# Substitutions in a minibinder against an HxlR family regulator

The target is an HxlR family transcriptional regulator from Bacillales.

Target sequence: MASSNYIPKNPDTIDCNIEKTLDVIGGKWAFLVLRELFCGTRRFGELQRLIPAVSPRALTSTLRHMEEKGVLERKVYPTVPVTVEYTLTPKGEDLHQIIKEMKLWAARWT

Starting minibinder: SPEDEEDLALAEEAAAALRRYLEAIENGEPDSEQERPLRTFRRLFSRLKASGSPAFEVLLARVINIIADFLGIQ

Here is the predicted structure of the unmutated complex.
């Protein structure tokens, strides 16, 4: 128990993990989208309401970029009308845990 | 030491800039209000990282908590 508290789970340095997180997120709207997807699966219209300052074009571009990075996936369901949902991948969910572990590190060592 | 105190002040300035940046994007403020604090944060983060100052670890802890708080991560 105590020894695992001293050694980071990821062999990369803590500052390298922060840089990787910032690079993976990319773009100003990605922080807001990530925040909302940590709370659950969202449709495009829900994201627009939750992030009222973002334009539809900027939101589309942001979601495409995050999908390309493997952070989220777009799911299309054959409903009438068609349902499109965005949800975090396992890689995206790991960002939550990585940030939580870094927060614990910071609390211990500051 | 005066050098350590100066570096800690720079770390606090960088943290404040990151908070300001996240506030500006959340509020949909004009691009200049977003770009200025982000530029300040990047400049001070890089400087403290390159210098090897003990204040860089303080800045890292600040950044982690600011991002976690913004993202709603407990």
């Amino acid at each position: 128990m105590a020894s695992s508290n001293y050694i980071p789970k990821n062999p990369d340095t803590i500052d390298c993990n922060i840089e990787k997180t910032l690079d993976v997120i990319g773009g100003k709207w990605a922080f807001l989208v990530l925040r909302e997807l940590f709370c659950g699966t969202r449709r495009f219209g829900e994201l627009q309401r939750l992030i009222p300052a973002v334009s539809p074009r900027a939101l589309t571009s942001t979601l495409r970029h995050m999908e390309e990075k493997g952070v989220l996936e777009r799911k299309v369901y054959p409903t009438v009308p068609v349902t499109v949902e965005y949800t975090l991948t396992p890689k995206g969910e790991d960002l939550h845990q990585i940030i939580k572990e870094m927060k614990l590190w910071a609390a211990r060592w500051t | 030491s005066p050098e350590d105190e100066e570096d800690l002040a720079l770390a606090e300035e960088a943290a404040a800039a990151l908070r300001r940046y996240l506030e500006a994007i959340e509020n949909g403020e004009p691009d200049s209000e977003q770009e200025r604090p982000l530029r300040t944060f990047r400049r001070l983060f890089s400087r403290l990282k390159a210098s090897g100052s003990p204040a860089f670890e303080v800045l890292l802890a600040r950044v982690i908590n600011i991002i976690a708080d913004f993202l709603g991560i407990q």

All structures and outcomes here come from prediction, and no binding has been measured.

## I73V

The starting design is the first template, the best design so far on which each mutant is built. Its I73, in the C-terminal loop, has no assignable contacts because the binder is not reliably placed on the target. Trimming it to valine leaves the ranking about the same and the placement unresolved.

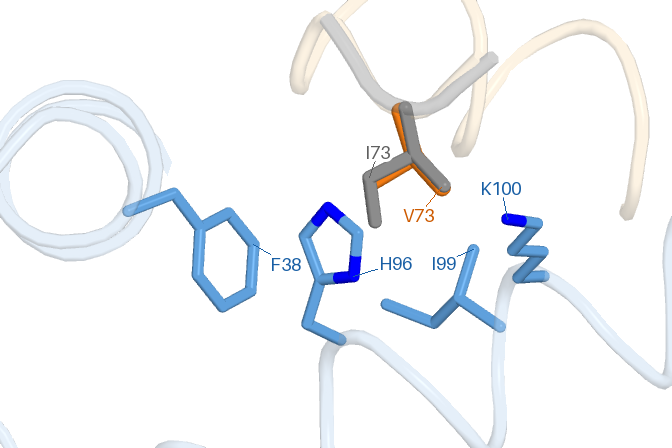
I73V near target F38, H96, I99 and K100, with the old side chain gray, the new one orange and target residues blue. The close-ups each come from a single predicted structure, whose polar contacts are dashed; only those that persist from model to model count as bonds in the text.

## L60I

Binder L60, in helix 3 with no established partner, becomes its beta-branched isomer. There is no real predicted gain or loss. Rearranging this hydrophobic side chain does not settle the docking, and leucine stays.

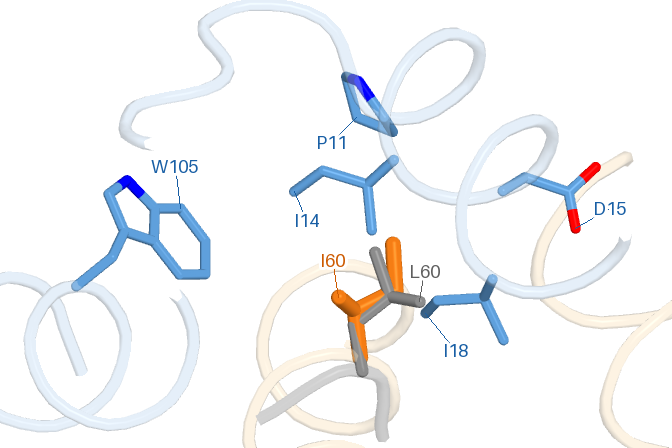
L60I with target I14, D15, I18 and W105.

## I25A

Alanine replaces binder I25, a helix 1 residue whose contacts are unknown. The mutant ranks about level with the template and is not kept. Neither has a dependable pose, so this says little about the position.

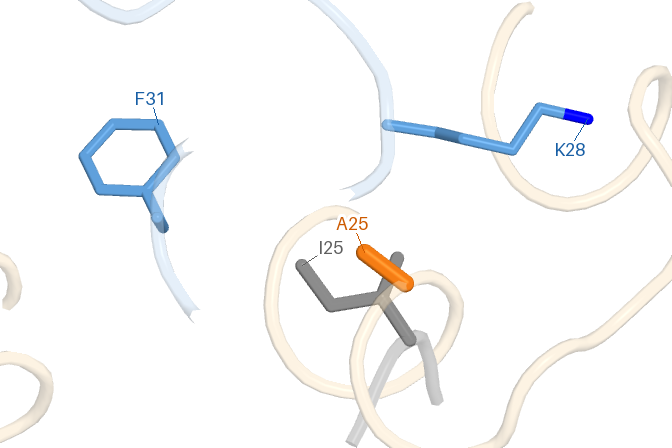
I25A with target K28 and F31.

## I64V

Binder I64 in helix 3, also without defined contacts, loses one carbon. By the score, the mutant is roughly equivalent. No trustworthy interface emerges, and the template is unchanged.

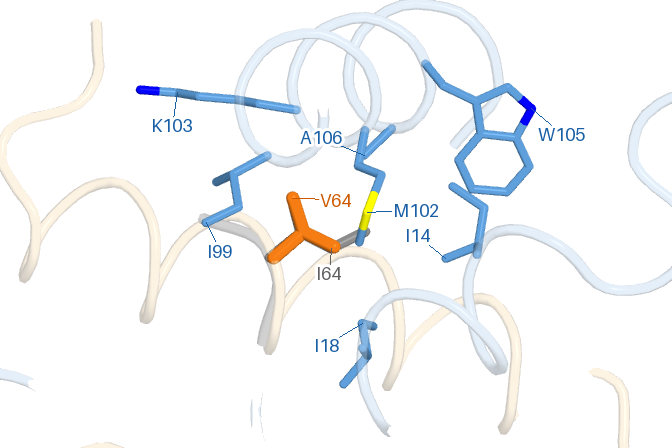
I64V with target I18, M102, K103 and W105.

## D31L/I64L/I67A/F70G

This mutant removes a charge from binder helix 2 and alters three hydrophobic residues in helix 3, none with known partners. It ranks worse, again without a reliable pose. Lost hydrophobic surface or a helix-weakening glycine could be responsible, but the substitutions are not separated.

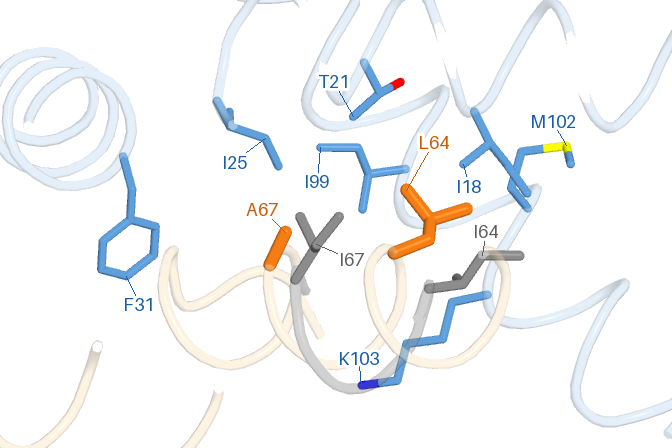
I64L and I67A with target I18, T21, I25 and M102.

## I64F/N65Y/L71M/I73W

Three aromatics and a methionine enter binder helix 3 and the loop after it, where the original contacts are undetermined. The result is a poorer predicted binder. The added bulk may be hard to accommodate, though there is no credible complex in which to check.

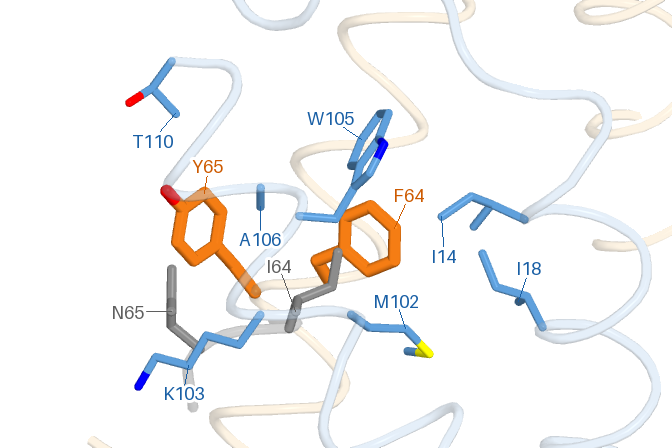
I64F and N65Y with target I18, M102, W105 and T110.

## G28A

Binder G28, in the loop between helices 1 and 2 and without an assigned partner, gains a methyl group. The ranking hardly moves. Docking remains uncertain, and glycine is retained.

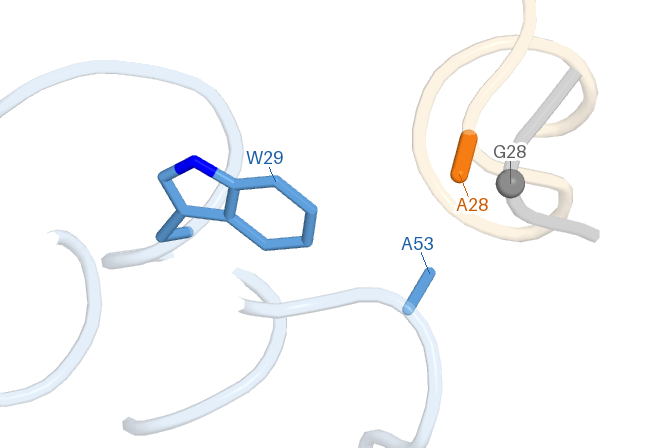
G28A with target W29 and A53.

## E26Y/A61N/F70V/L71E

One substitution falls in binder helix 1 and three in helix 3, all at positions with unresolved contacts. Together they give a predicted loss. Replacing leucine with a charged glutamate is one possible cost, but no dependable contacts explain the result.

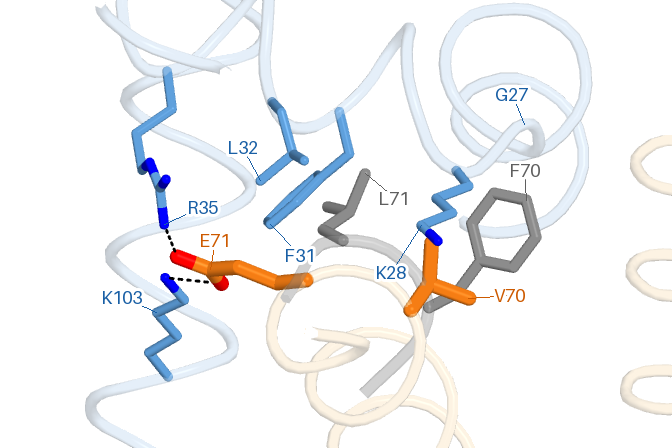
L71E and F70V with target F31, L32 and R35, the old binder superimposed on the new pose.

## Q34V

Binder Q34, a polar helix 2 residue with no defined partner, becomes a small hydrophobic one. The mutant is a better predicted binder and becomes the template.

The binder now has a well-defined pose, with V34 against target K28. Valine plausibly suits the hydrocarbon stem of that lysine while leaving its charged tip free to pair with binder D31.

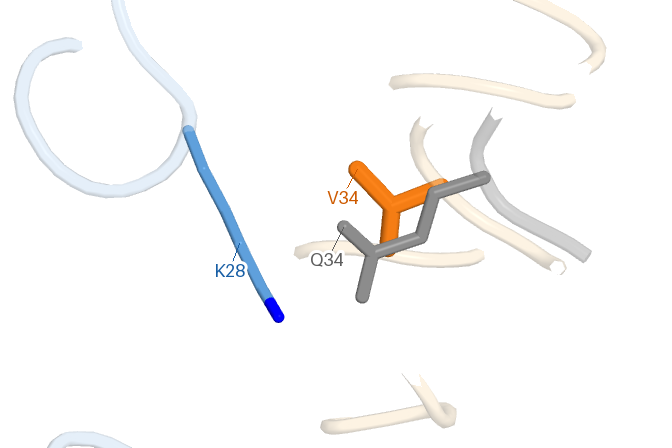
Q34V with target K28.

## I25T

In the Q34V template, binder I25 rests against target K28 and L32. With threonine there, the design ranks about the same, so the template stands.

T25 keeps both contacts and hydrogen-bonds to the K28 backbone, while binder E26 and L71 reach target L32 and F31, respectively. Extra contacts do not necessarily bring a predicted gain.

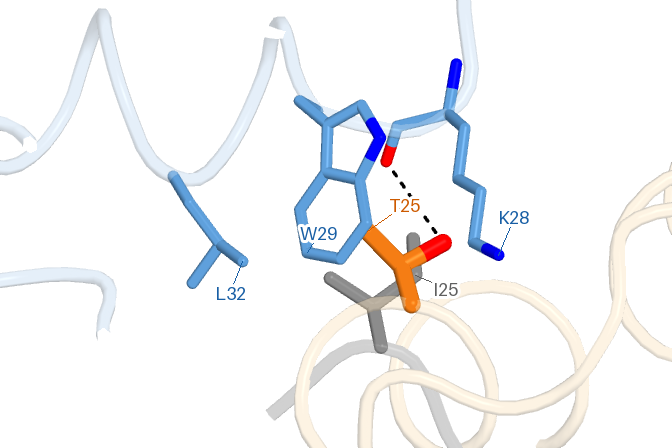
I25T with target K28, W29 and L32.

## L38W

Binder L38 in helix 2 makes no consistent contact with the target. Enlarging it to tryptophan is about neutral by the score, and the template does not change.

W38 only grazes target L22. Binder I25 trades target L32 for F31, binder K49 loses its salt bridge to target D15, and binder Q74 loses its backbone hydrogen bond to target K103. These shifts may offset one another.

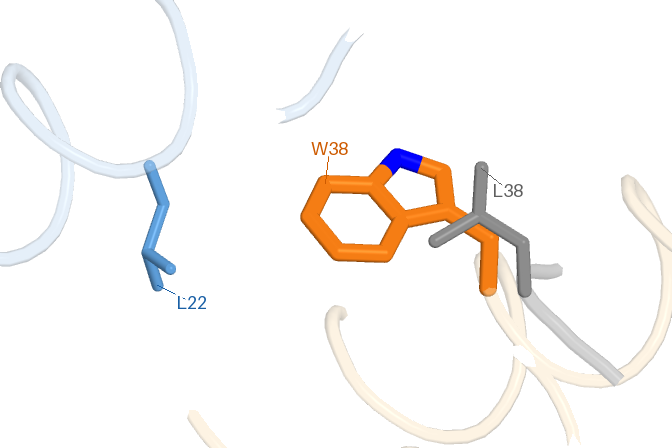
L38W with target L22.

## I25Y/D31A/F56M/A61L

Binder I25 touches target K28 and L32, and binder D31 forms a salt bridge with that lysine. In helix 3, F56 and A61 meet target D15 and T110, respectively. Substituting all four gives a large predicted loss.

The pose is no longer reliable. Removing the salt bridge while crowding K28 with tyrosine is a plausible cause, although the helix 3 changes could matter too.

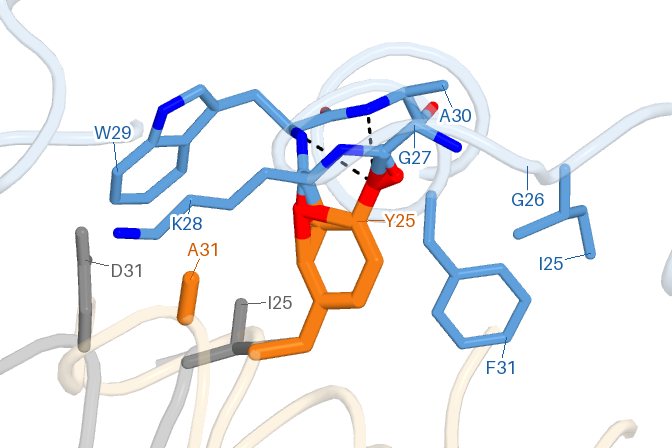
I25Y and D31A with target G27, K28, W29 and F31.

## I25M/F45N/I64W/I73W

Besides I25, this mutant changes binder F45 in helix 2, which lies on target I18 and E19, and binder I64, which nestles among target I18, M102, K103 and W105. Binder I73 contacts target F38, H96, I99 and K100, with a backbone hydrogen bond to K103. The mutant is expected to be a much weaker binder.

Its placement becomes uncertain. The tryptophans may overfill sites that fit isoleucine, and asparagine offers target I18 little hydrophobic surface.

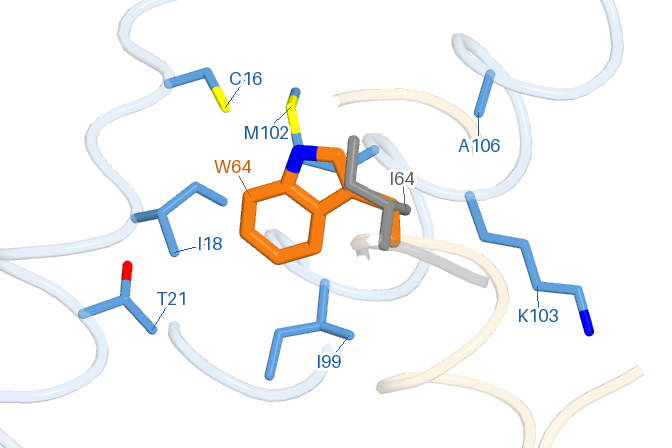
I64W with target I18, T21, I99 and M102.

## A68V

Binder A68 in helix 3 lightly brushes target I99 and K103. The valine mutant is inferior by the score and has no dependable pose. This single substitution suggests either limited room or a cost from valine's lower helix propensity.

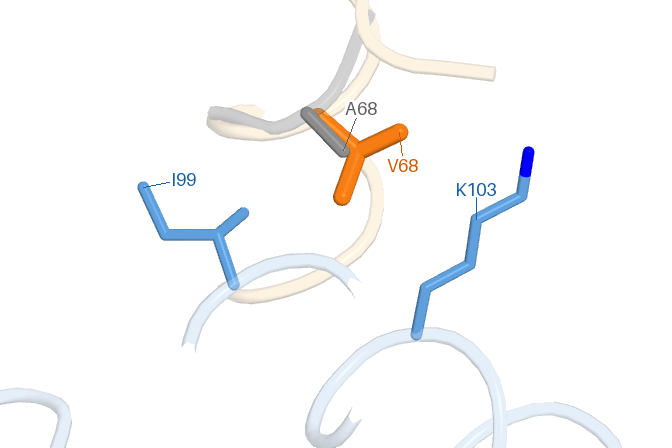
A68V with target I99 and K103.

## F41V/F56Y/D69E/F70Q

Binder F41 and D69 make glancing contact with target L22 and K103, respectively, and binder F56 meets target D15. Binder F70 lies against target F31, L32 and R35, with a backbone hydrogen bond to R35. The mutant ranks far worse.

No convincing complex remains. Putting polar glutamine against the hydrophobic F31/L32 patch is a likely contributor, but its effect is not isolated.

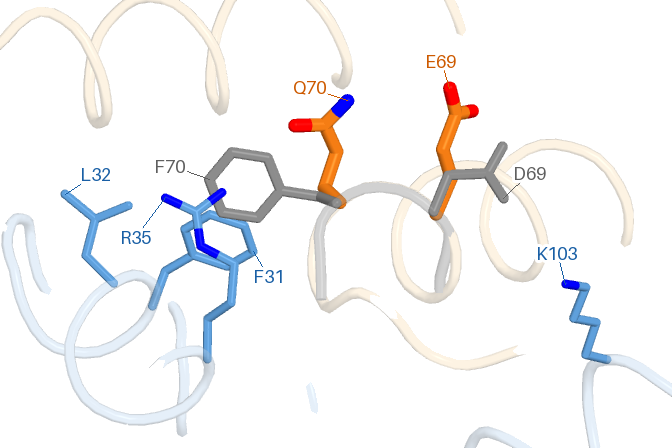
F70Q and D69E with target F31, L32, R35 and K103.

## F45L/I67L/F70L/Q74R

Leucines replace binder F45 (on target I18 and E19), F70 (on target F31, L32 and R35) and I67 (skimming target L22, F31 and I99). Terminal Q74, with its backbone hydrogen bond to target K103, becomes arginine. This is a poorer predicted binder.

The docking is again unresolved. Leucine may not replace the broad aromatic faces, or arginine may be repelled by target K103.

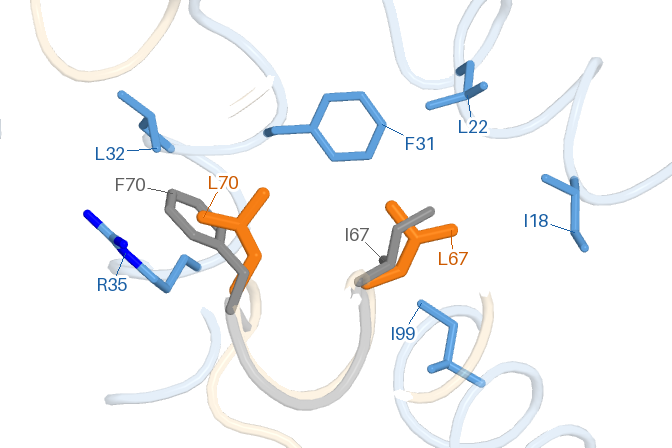
F70L and I67L with target L22, F31, R35 and I99.

## Y21K/L22F/I25T/L38W

In binder helix 1, Y21 and L22 both lean on target F31, while I25 touches target K28 and L32. Binder L38 has no steady partner. The mutant shows a large predicted gain, and all four substitutions join Q34V in the template.

K21 lies against target G26 and hydrogen-bonds to the backbone of G26 and G27. F22 contacts target I25 and F31, T25 meets target K28, W29 and F31, and W38 covers target L22 and G26. Binder E26 also gains target F31, and binder I67 gains target T21 and I25, while binder F70 loses target L32.

Glycines leave the target backbone exposed, which probably suits both a lysine donor and a flat tryptophan ring. Since I25T and L38W are each neutral alone, the gain presumably needs Y21K, L22F or cooperation within the set.

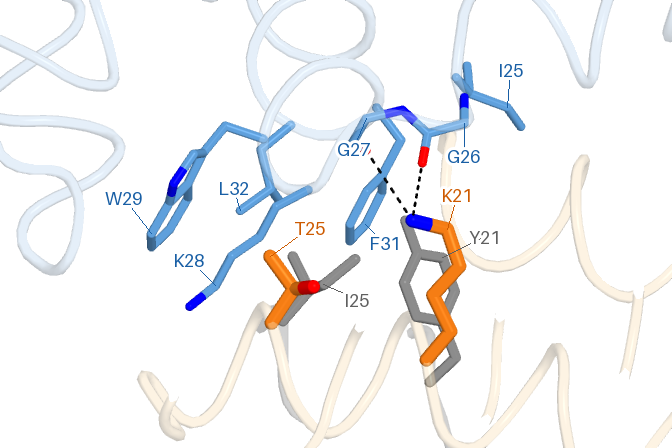
I25T and Y21K with target G26, G27, K28, W29 and F31.

## G28F

Binder G28, in the loop after helix 1, just reaches target A53. With phenylalanine there, the design is far inferior by the score and is dropped.

The binder loses its defined placement. Alanine is neutral here, so the ring's bulk seems a likelier problem than the loss of glycine itself, though that comparison comes from the unreliably docked starting design.

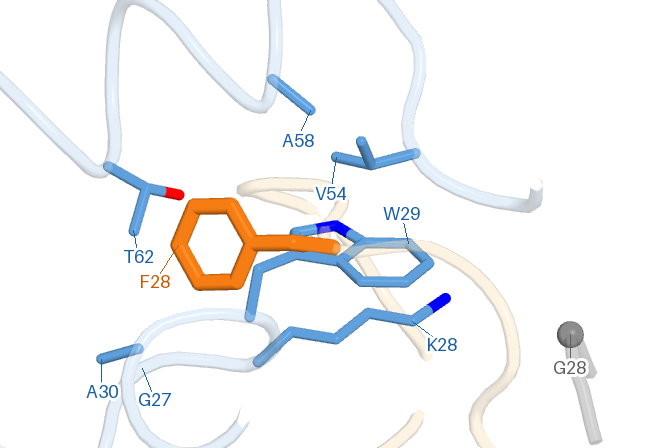
G28F superimposed on the template's pose, with target K28, W29, A30 and V54.

## What this target wants from a binder

The best design is Y21K/L22F/I25T/Q34V/L38W, which ranks far better than the start and has a confidently predicted interface.

Final sequence: SPEDEEDLALAEEAAAALRRKFEATENGEPDSEVERPWRTFRRLFSRLKASGSPAFEVLLARVINIIADFLGIQ

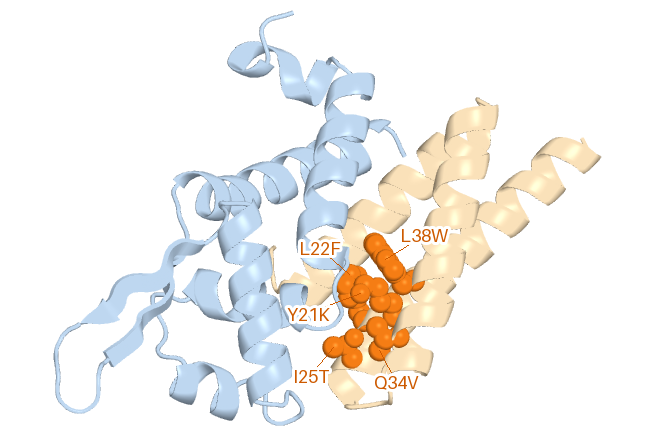
The whole final complex, with the target pale blue, the binder pale orange and side chains that differ from the start as orange spheres.

The predictions favor mixed chemistry around the target's G26 to K28 stretch: binder K21 bonding to the backbone, and acidic D31 and compact, hydrophobic V34 flanking K28. Beside them, aromatic F22 and W38 and the smaller T25 cover target L22, I25, W29 and F31. Only Q34V gives a predicted gain alone, while the other four substitutions are supported as a set.

The rest of the modelled interface is largely hydrophobic. Binder F45, L60 and I64 surround target I18, with the latter two also reaching W105. Binder F70 and L71 meet target F31, and binder I73 sits against target F38 and I99. Complementary charges add salt bridges, from binder E26 to target R35 and from binder R42 and K49 to target E19.

The predictions also favor keeping binder positions 28 and 68 small, since G28F and A68V each rank worse on their own. With less certainty, because the evidence comes from combined substitutions, they favor retaining D31 and the rings at 45 and 70, and avoiding large aromatics at 64 and 73.